The target is a DUF4115 domain-containing protein from Deinococcus, possibly a single domain of it: MTIRFAGQSWVRVTDREGQVLYEGVPPVGSVVKYPPGVSVRAGNAGAVQVRVGGGPEQAMGGAGQVVTRQY

The starting binder is a nanobody (VHH) of 124 residues: QVQLVESVGGLVQPGDSLRLSCAASGPGFDSYVIAWFRQVPGKEREFVSHIDNLLIEVYADSVEGRFTISRDSAKRTVYLQMNTLAPEDTAAYYCAAGRKTILLLTRPSDYESWGQGTLVTVSS

The two are predicted to dock like this:
């Protein structure tokens, strides 16, 4: 899965074993590839764009929305 | 401190591929984030990609989909596969090592050790 940070958001990414892979406000315009099974929490879900496999890129949620999703 | 040595770059044509390597010697390789930066004369070093010890890959938007970073812990080496090269990719490429944190390290000031750089030229 791929996450593109299109705007500012605090995020926390946790692997399936509970290890925190990332926590903070990533630089806008960075793209990160994570293994399947990560959990993502975003403080500004509209700014966090996610692509799973060959599927379309989608925001995690609305602007300013706090969202946690399992991928 | 870890010491970093980049492979020889090269002169290539647009559309070509090139693979750079960054060999690490000294203690602590397994705890470092290893990054590639590039620099055009007269400009600041630009983040290209990095990879941590958990093999999490990060890319600048400008190279995502064309460049691939990988890490071989047994060889203590990080690779940058550059596909679909264009004249705007012409730069000196540097590898760098920084201490792993839970932050993304995309600024040159985040890195404590640097290679000497290698020139990649894509003809126009």
């Amino acid at each position: 899965m791929t996450i593109r940070f299109a705007g500012q958001s605090w995020v926390r990414v946790t692997d399936r074993e509970g290890q925190v892979l990332y926590e903070g406000v990533p630089p806008v315009g960075s793209v990160v590839k994570y293994p399947p099974g990560v959990s993502v929490r975003a403080g500004n879900a509209g700014a966090v764009q996610v692509r799973v496999g060959g599927g379309p890129e989608q925001a995690m949620g609305g602007a300013g929305q706090v969202v946690t999703r399992q991928y | 401190q870890v010491q970093l040595v980049e492979s020889v770059g090269g002169l290539v044509q647009p559309g070509d591929s090139l693979r750079l390597s960054c060999a690490a010697s000294g203690p602590g390789f397994d705890s470092y984030v290893i990054a590639w930066f590039r620099q055009v004369p007269g400009k600041e070093r630009e983040f290209v990609s990095h990879i941590d010890n958990l093999l999490i890959e990060v890319y600048a938007d400008s190279v995502e989909g064309r460049f691939t970073i990988s890490r071989d812990s047994a060889k203590r080496t990080v690779y940058l596969q550059m596909n679909t090269l264009a004249p705007e990719d012409t730069a000196a490429y540097y590898c760098a090592a920084g201490r792993k944190t839970i932050l993304l390290l995309t600024r040159p000031s985040d890195y404590e050790s640097w290679g000497q750089g290698t020139l990649v030229t894509v003809s126009s």

The site centers on the target strand running from G29 to Y34. The binder lies alongside it, with backbone hydrogen bonds from E57, Y59 and D61 to target K33, V31 and G29, respectively. In CDR2, I56 rests against target Y34 and V58 against target V32, while framework E64 touches target V31 and forms a salt bridge with target R51. CDR3 reaches a neighboring patch around target Y22, P26 and P27.

Numbering is sequential along each chain, with no antibody scheme. All structures are computed, as is every judgment that a mutation strengthens, weakens or preserves binding; nothing is measured. Each variant is built on, and compared with, the best design so far, called the incumbent.

## Variant 1: Y59L

The sequence containing Y59L is predicted to bind more loosely. In CDR2, Y59 hydrogen-bonds through its backbone to target V31 and lies against target K33. The variant cannot be placed reliably on the target. Leucine offers the same backbone groups, so the loss probably lies in the side chain, where a flat ring may suit the long hydrocarbon stem of lysine.

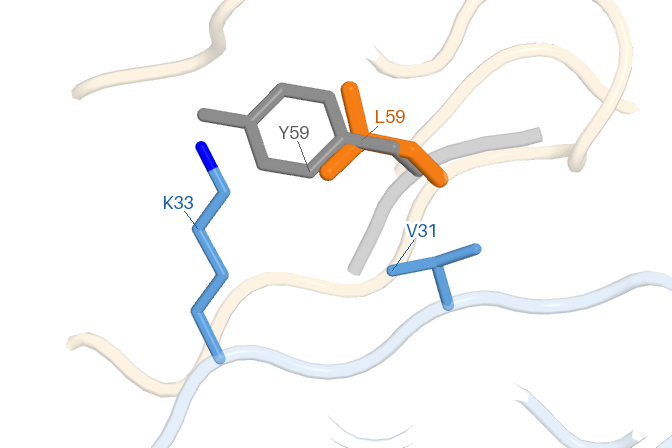
Y59L beside target V31 and K33, with the old side chain in gray, the new one in orange and target residues in blue. Throughout, dashed lines are the polar contacts of just the one model drawn; the discussion ignores those that don't recur across predictions.

## Variant 2: T106Q

With T106Q, predicted binding stays about level with the incumbent. T106, in CDR3, touches target P27. Glutamine keeps that contact and adds a hydrogen bond to target S30. An exposed hydrogen bond often does little more than replace one to water, which may explain the lack of gain. Threonine stays.

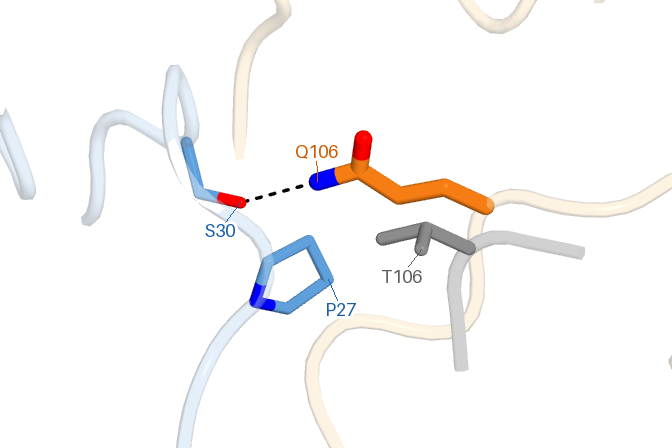
T106Q near target P27 and S30.

## Variant 3: I56V

I56V, applied to this binder, yields a weaker binder in the model. I56 sits against the ring of target Y34, and with valine the pose becomes uncertain. Valine keeps the branching but is one carbon shorter, so the contact seems sensitive to side-chain shape.

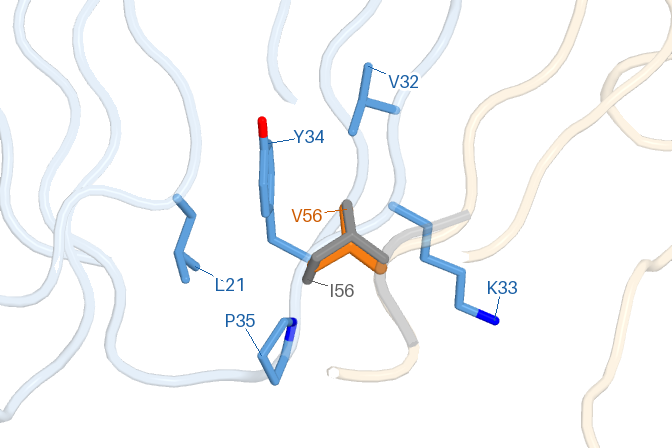
I56V with target Y34 and its neighbors L21, V32, K33 and P35.

## Variant 4: Y59F and L104E

Incorporating Y59F and L104E is expected to reduce affinity. Y59F removes the hydroxyl from the ring beside target K33. L104E puts a charge in CDR3 where leucine meets the largely nonpolar surface of target Y22, P26, P27 and V32. No dependable pose emerges. Burying a carboxylate there would plausibly be costly, but the two effects cannot be separated.

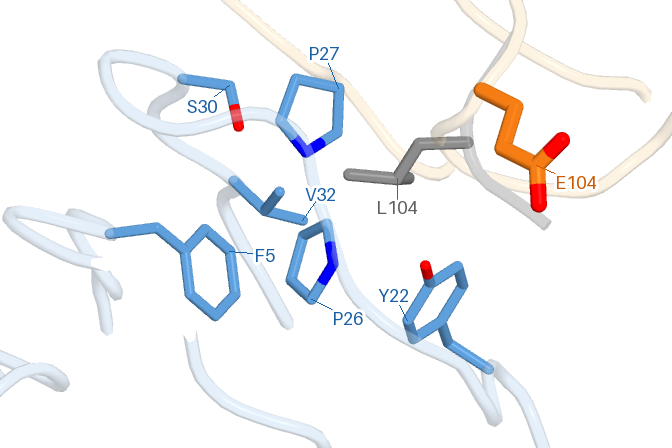
L104E among target F5, Y22, P26, P27, S30 and V32.

## Variant 5: L54F and I56V

L54F and I56V together appear unfavorable to predicted binding. L54, in CDR2, only grazes target Q19 and L21, and the model leaves the variant's position unresolved. Since I56V is already unfavorable alone, we learn only that a larger, aromatic residue at 54 does not rescue it.

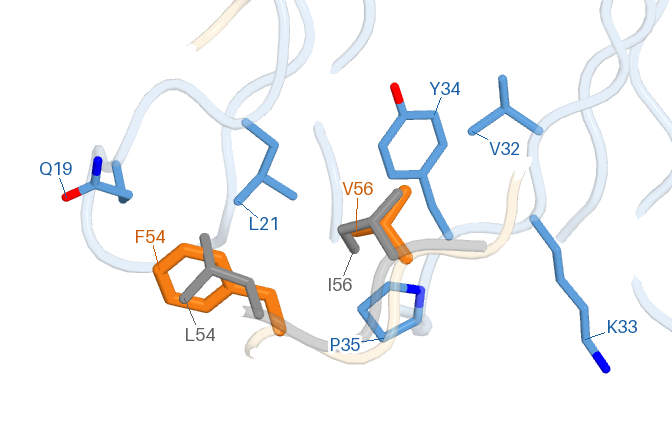
L54F and I56V near target Q19, L21 and Y34.

## Variant 6: V58I

The V58I sequence is predicted to bind far more loosely. V58 contacts target V32 from the middle of the paired strand, and with isoleucine no trustworthy complex is obtained. The mutation adds just one carbon and remains hydrophobic. A reasonable inference is that the space is tight, and extra bulk disturbs the backbone pairing on either side.

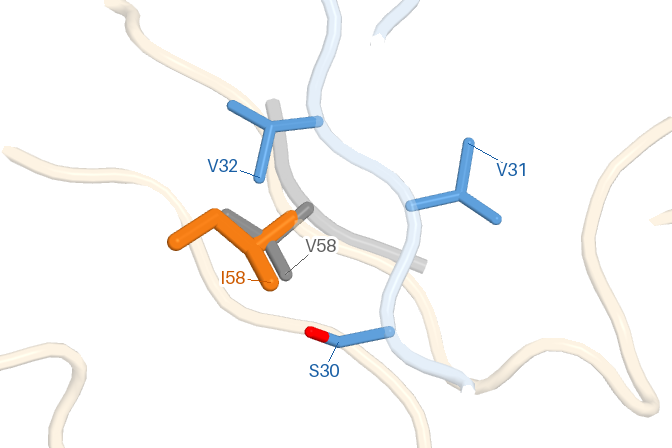
V58I opposite target S30, V31 and V32.

## Variant 7: I56M and I102K

For I56M with I102K, computed binding deteriorates sharply. Methionine replaces the branched side chain on target Y34 with a longer, flexible one. Lysine adds a charge to CDR3, where I102 only brushes target V20, Y22 and E23. The pose is unreliable, and this pair alone cannot tell us which mutation is responsible.

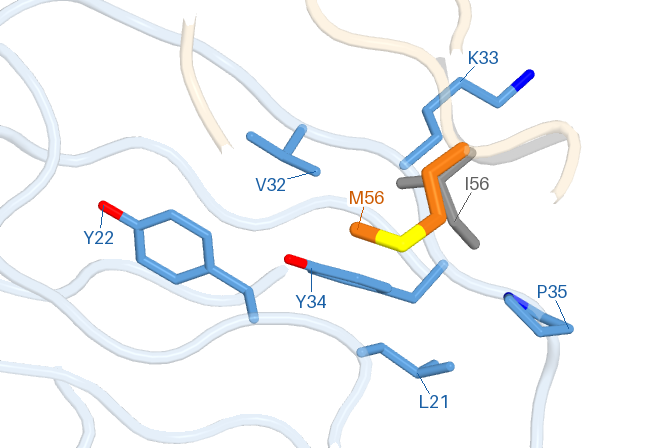
I56M near target L21, Y22 and Y34.

## Variant 8: I102R

I102R yields a tighter binder in the prediction and becomes the incumbent. Isoleucine's marginal contacts with target V20, Y22 and E23 give way to an arginine with no persistent target contact, and binder L104 loses its contact with target V32. These contacts do not explain the gain, although a charged side chain may simply suit an exposed position better.

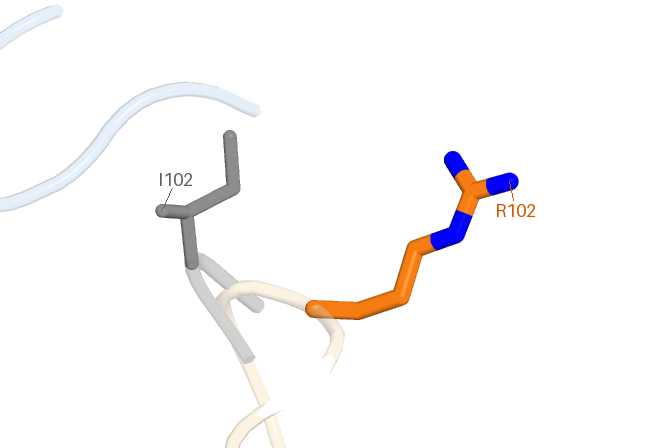
I102R, with the old binder laid onto the new pose and no target residue near enough to draw.

## Variant 9: E57D

Introducing E57D is expected to reduce affinity greatly. In the incumbent, E57 pairs with the backbone of target K33, lies along its side chain and forms a salt bridge with it. The variant has no well-defined pose. Aspartate keeps the charge but is shorter and generally less suited to a strand, so charge alone seems insufficient.

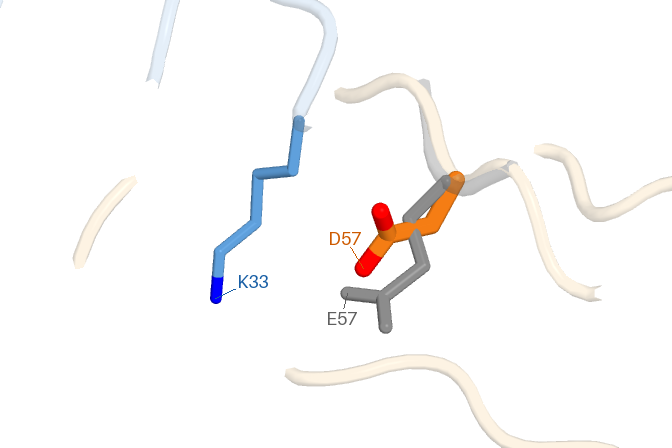
E57D beside target K33, with the variant laid onto the earlier design's pose.

## Variant 10: I56M

On its own, I56M appears strongly unfavorable to modelled binding. The incumbent has I56 against target Y34, whereas the variant cannot be positioned with confidence. This mutation could therefore account for the loss in variant 7 without help from I102K. With both a shorter and a longer side chain faring worse, isoleucine's particular shape probably matters.

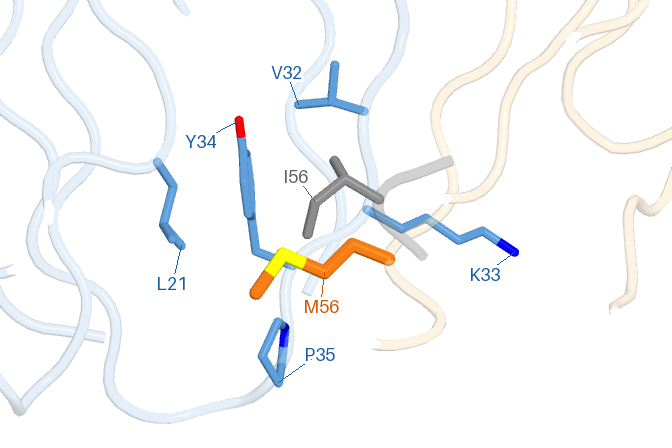
I56M with target Y34 and nearby L21, V32, K33 and P35.

## Variant 11: L104F

The sequence containing L104F is predicted to bind more tightly, and it takes over as the incumbent. L104 touches target Y22, P26 and P27. Phenylalanine keeps these contacts, regains target V32 and reaches target F5. Aromatic rings pack well against prolines and other rings, so the larger side chain probably fills this nonpolar patch more completely.

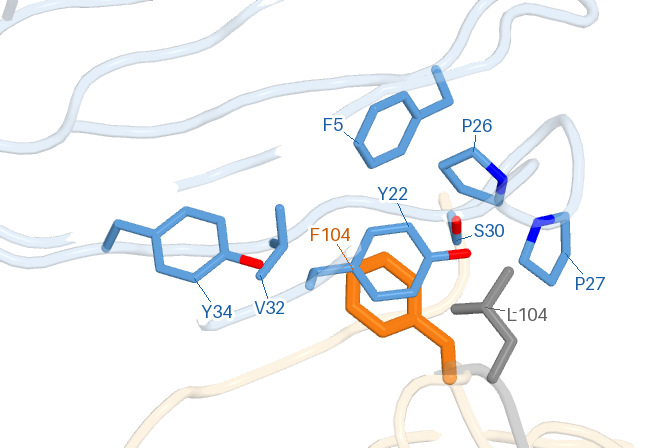
L104F among target F5, Y22, P26, P27 and V32.

## Variant 12: E57Y and L103V

With E57Y and L103V, predicted binding falls steeply. Tyrosine replaces the acidic side chain along target K33 with a bulky neutral ring, while valine shortens a CDR3 residue that only skims target Y22. The model finds no convincing arrangement. Position 57 is a suspect, given E57D, but neither mutation is isolated.

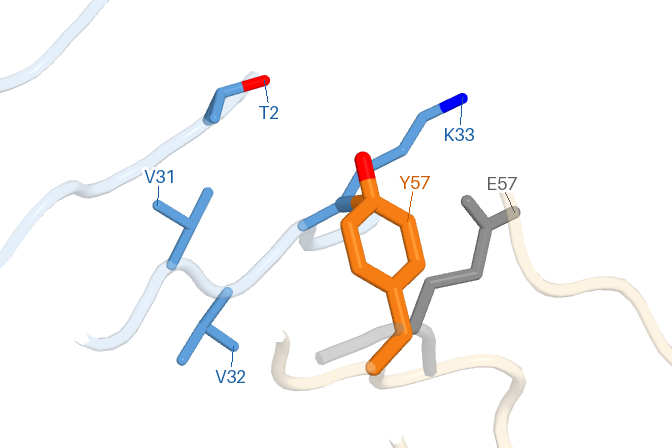
E57Y near target T2, V31, V32 and K33.

## Variant 13: S31R

S31R, applied to the incumbent, gives a tighter computed binder and is carried forward. Neither serine nor arginine at this CDR1 position keeps a steady contact with the target. The mutation adds positive charge, but the contacts offer no explanation for the improvement.

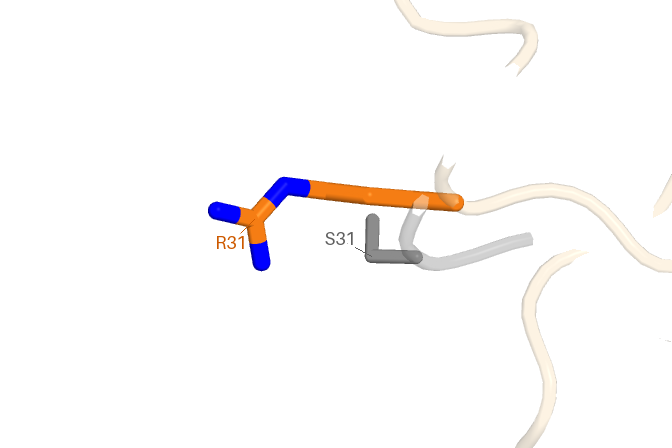
S31R, with no target residue close enough to be shown.

## Variant 14: L103E

Incorporating L103E is expected to lower affinity substantially. In the current incumbent, L103 packs against target Y22. Glutamate makes only glancing contact with that ring, and binder D61 also loses a contact it has by now with target R4. A carboxylate is probably a poor partner for this aromatic surface, and the distant loss suggests that the binder shifts.

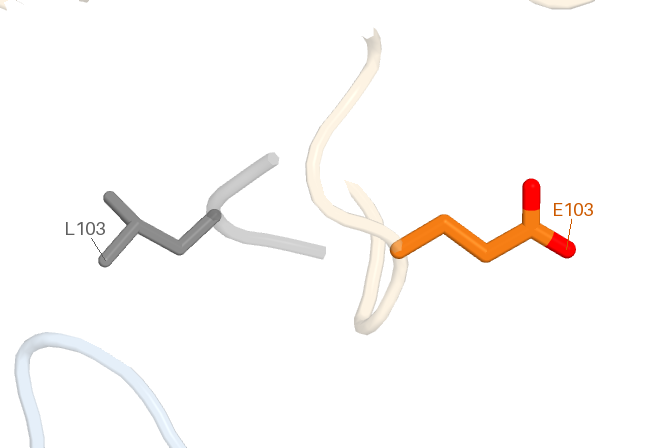
L103E, with the old binder superposed on the new pose and no target residue within drawing range.

## Variant 15: E57Y and F104M

E57Y combined with F104M looks highly unfavorable to predicted binding. Tyrosine again displaces the glutamate beside target K33. Methionine removes the ring that, in the incumbent, contacts target F5, Y22, P26, P27, S30 and V32. No secure pose is found. Both variants containing E57Y fare much worse, but each has a second mutation, so the cost of either change here remains unknown.

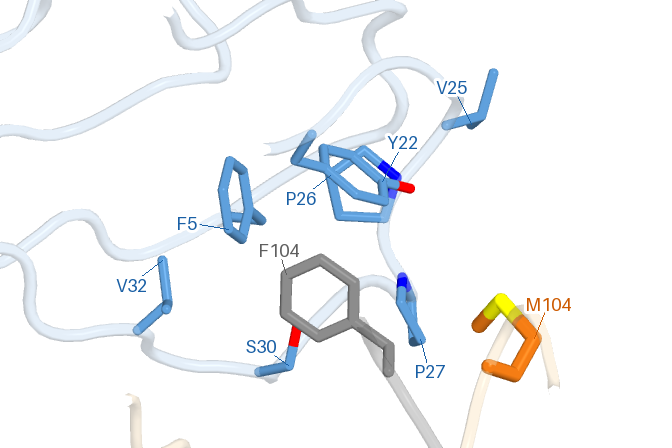
F104M among target F5, Y22, P26, P27 and V32, with the variant laid onto the earlier design's pose.

## Variant 16: V33T and E112V

The sequence containing V33T and E112V is predicted to bind more tightly and becomes the incumbent. V33T adds a hydroxyl in the binder's CDR1, and E112V removes a negative charge from CDR3. Neither position has a lasting target contact before or after, and binder F104 gives up its contact with target S30. The contacts leave the gain unexplained, and neither mutation can be credited alone.

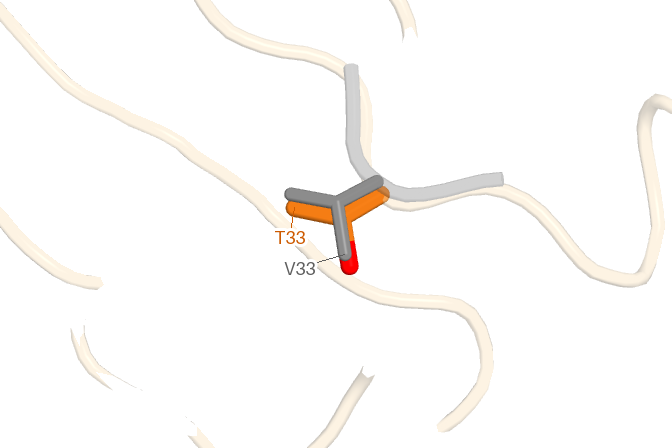
V33T, with no target residue near enough to appear.

## Variant 17: E57D

With E57D in this newer background, computed binding again deteriorates sharply. This time there is a pose to inspect, and D57 keeps both the backbone hydrogen bond and the packing that E57 has with target K33. The contacts therefore do not explain the loss. Aspartate's shorter reach or weaker strand preference remains a plausible cause.

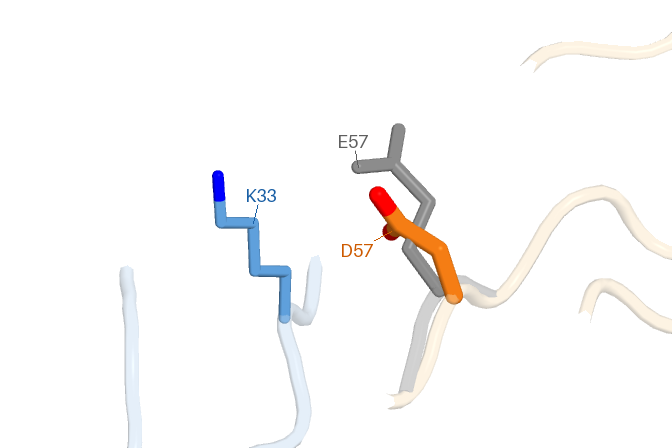
E57D next to target K33.

## The resulting design

The best design overall is variant 16, which carries S31R, V33T, I102R, L104F and E112V: QVQLVESVGGLVQPGDSLRLSCAASGPGFDRYTIAWFRQVPGKEREFVSHIDNLLIEVYADSVEGRFTISRDSAKRTVYLQMNTLAPEDTAAYYCAAGRKTRLFLTRPSDYVSWGQGTLVTVSS

It is predicted to bind far better than the starting nanobody, and its interface is modelled with confidence. The original strand pairing remains. In this model, binder D61 also forms a salt bridge with target R4, and binder R102 donates a hydrogen bond to the backbone of target V20.

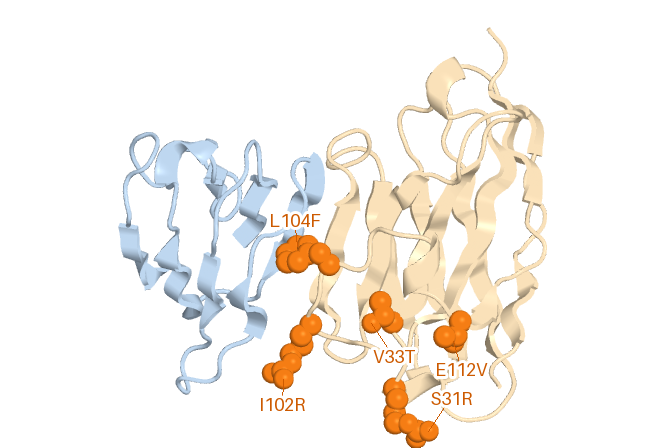
The final complex, with the target in pale blue, the binder in pale orange and the side chains that differ from the start as orange spheres.

## What this target wants

The predictions favor a binder that pairs its backbone with target G29, V31 and K33 and presents closely fitted side chains along that strand. These are isoleucine at 56 against target Y34, valine at 58 against target V32, and glutamate at 57 and tyrosine at 59 beside target K33. Acidic residues at binder 61 and 64 complement target R4 and R51, though neither is tested by mutation.

In CDR3, the predictions favor phenylalanine at 104 for the patch of target F5, Y22, P26, P27 and V32, and hydrophobic leucine at 103 against target Y22. Position 106 accepts threonine or glutamine. Arginine at binder 31 and 102, and the V33T and E112V pair, are also favored, for reasons the contacts do not establish.

The predictions argue against even conservative substitutions at binder 56 to 59, and against negative charge on the nonpolar patch, clearly at 103 and possibly at 104.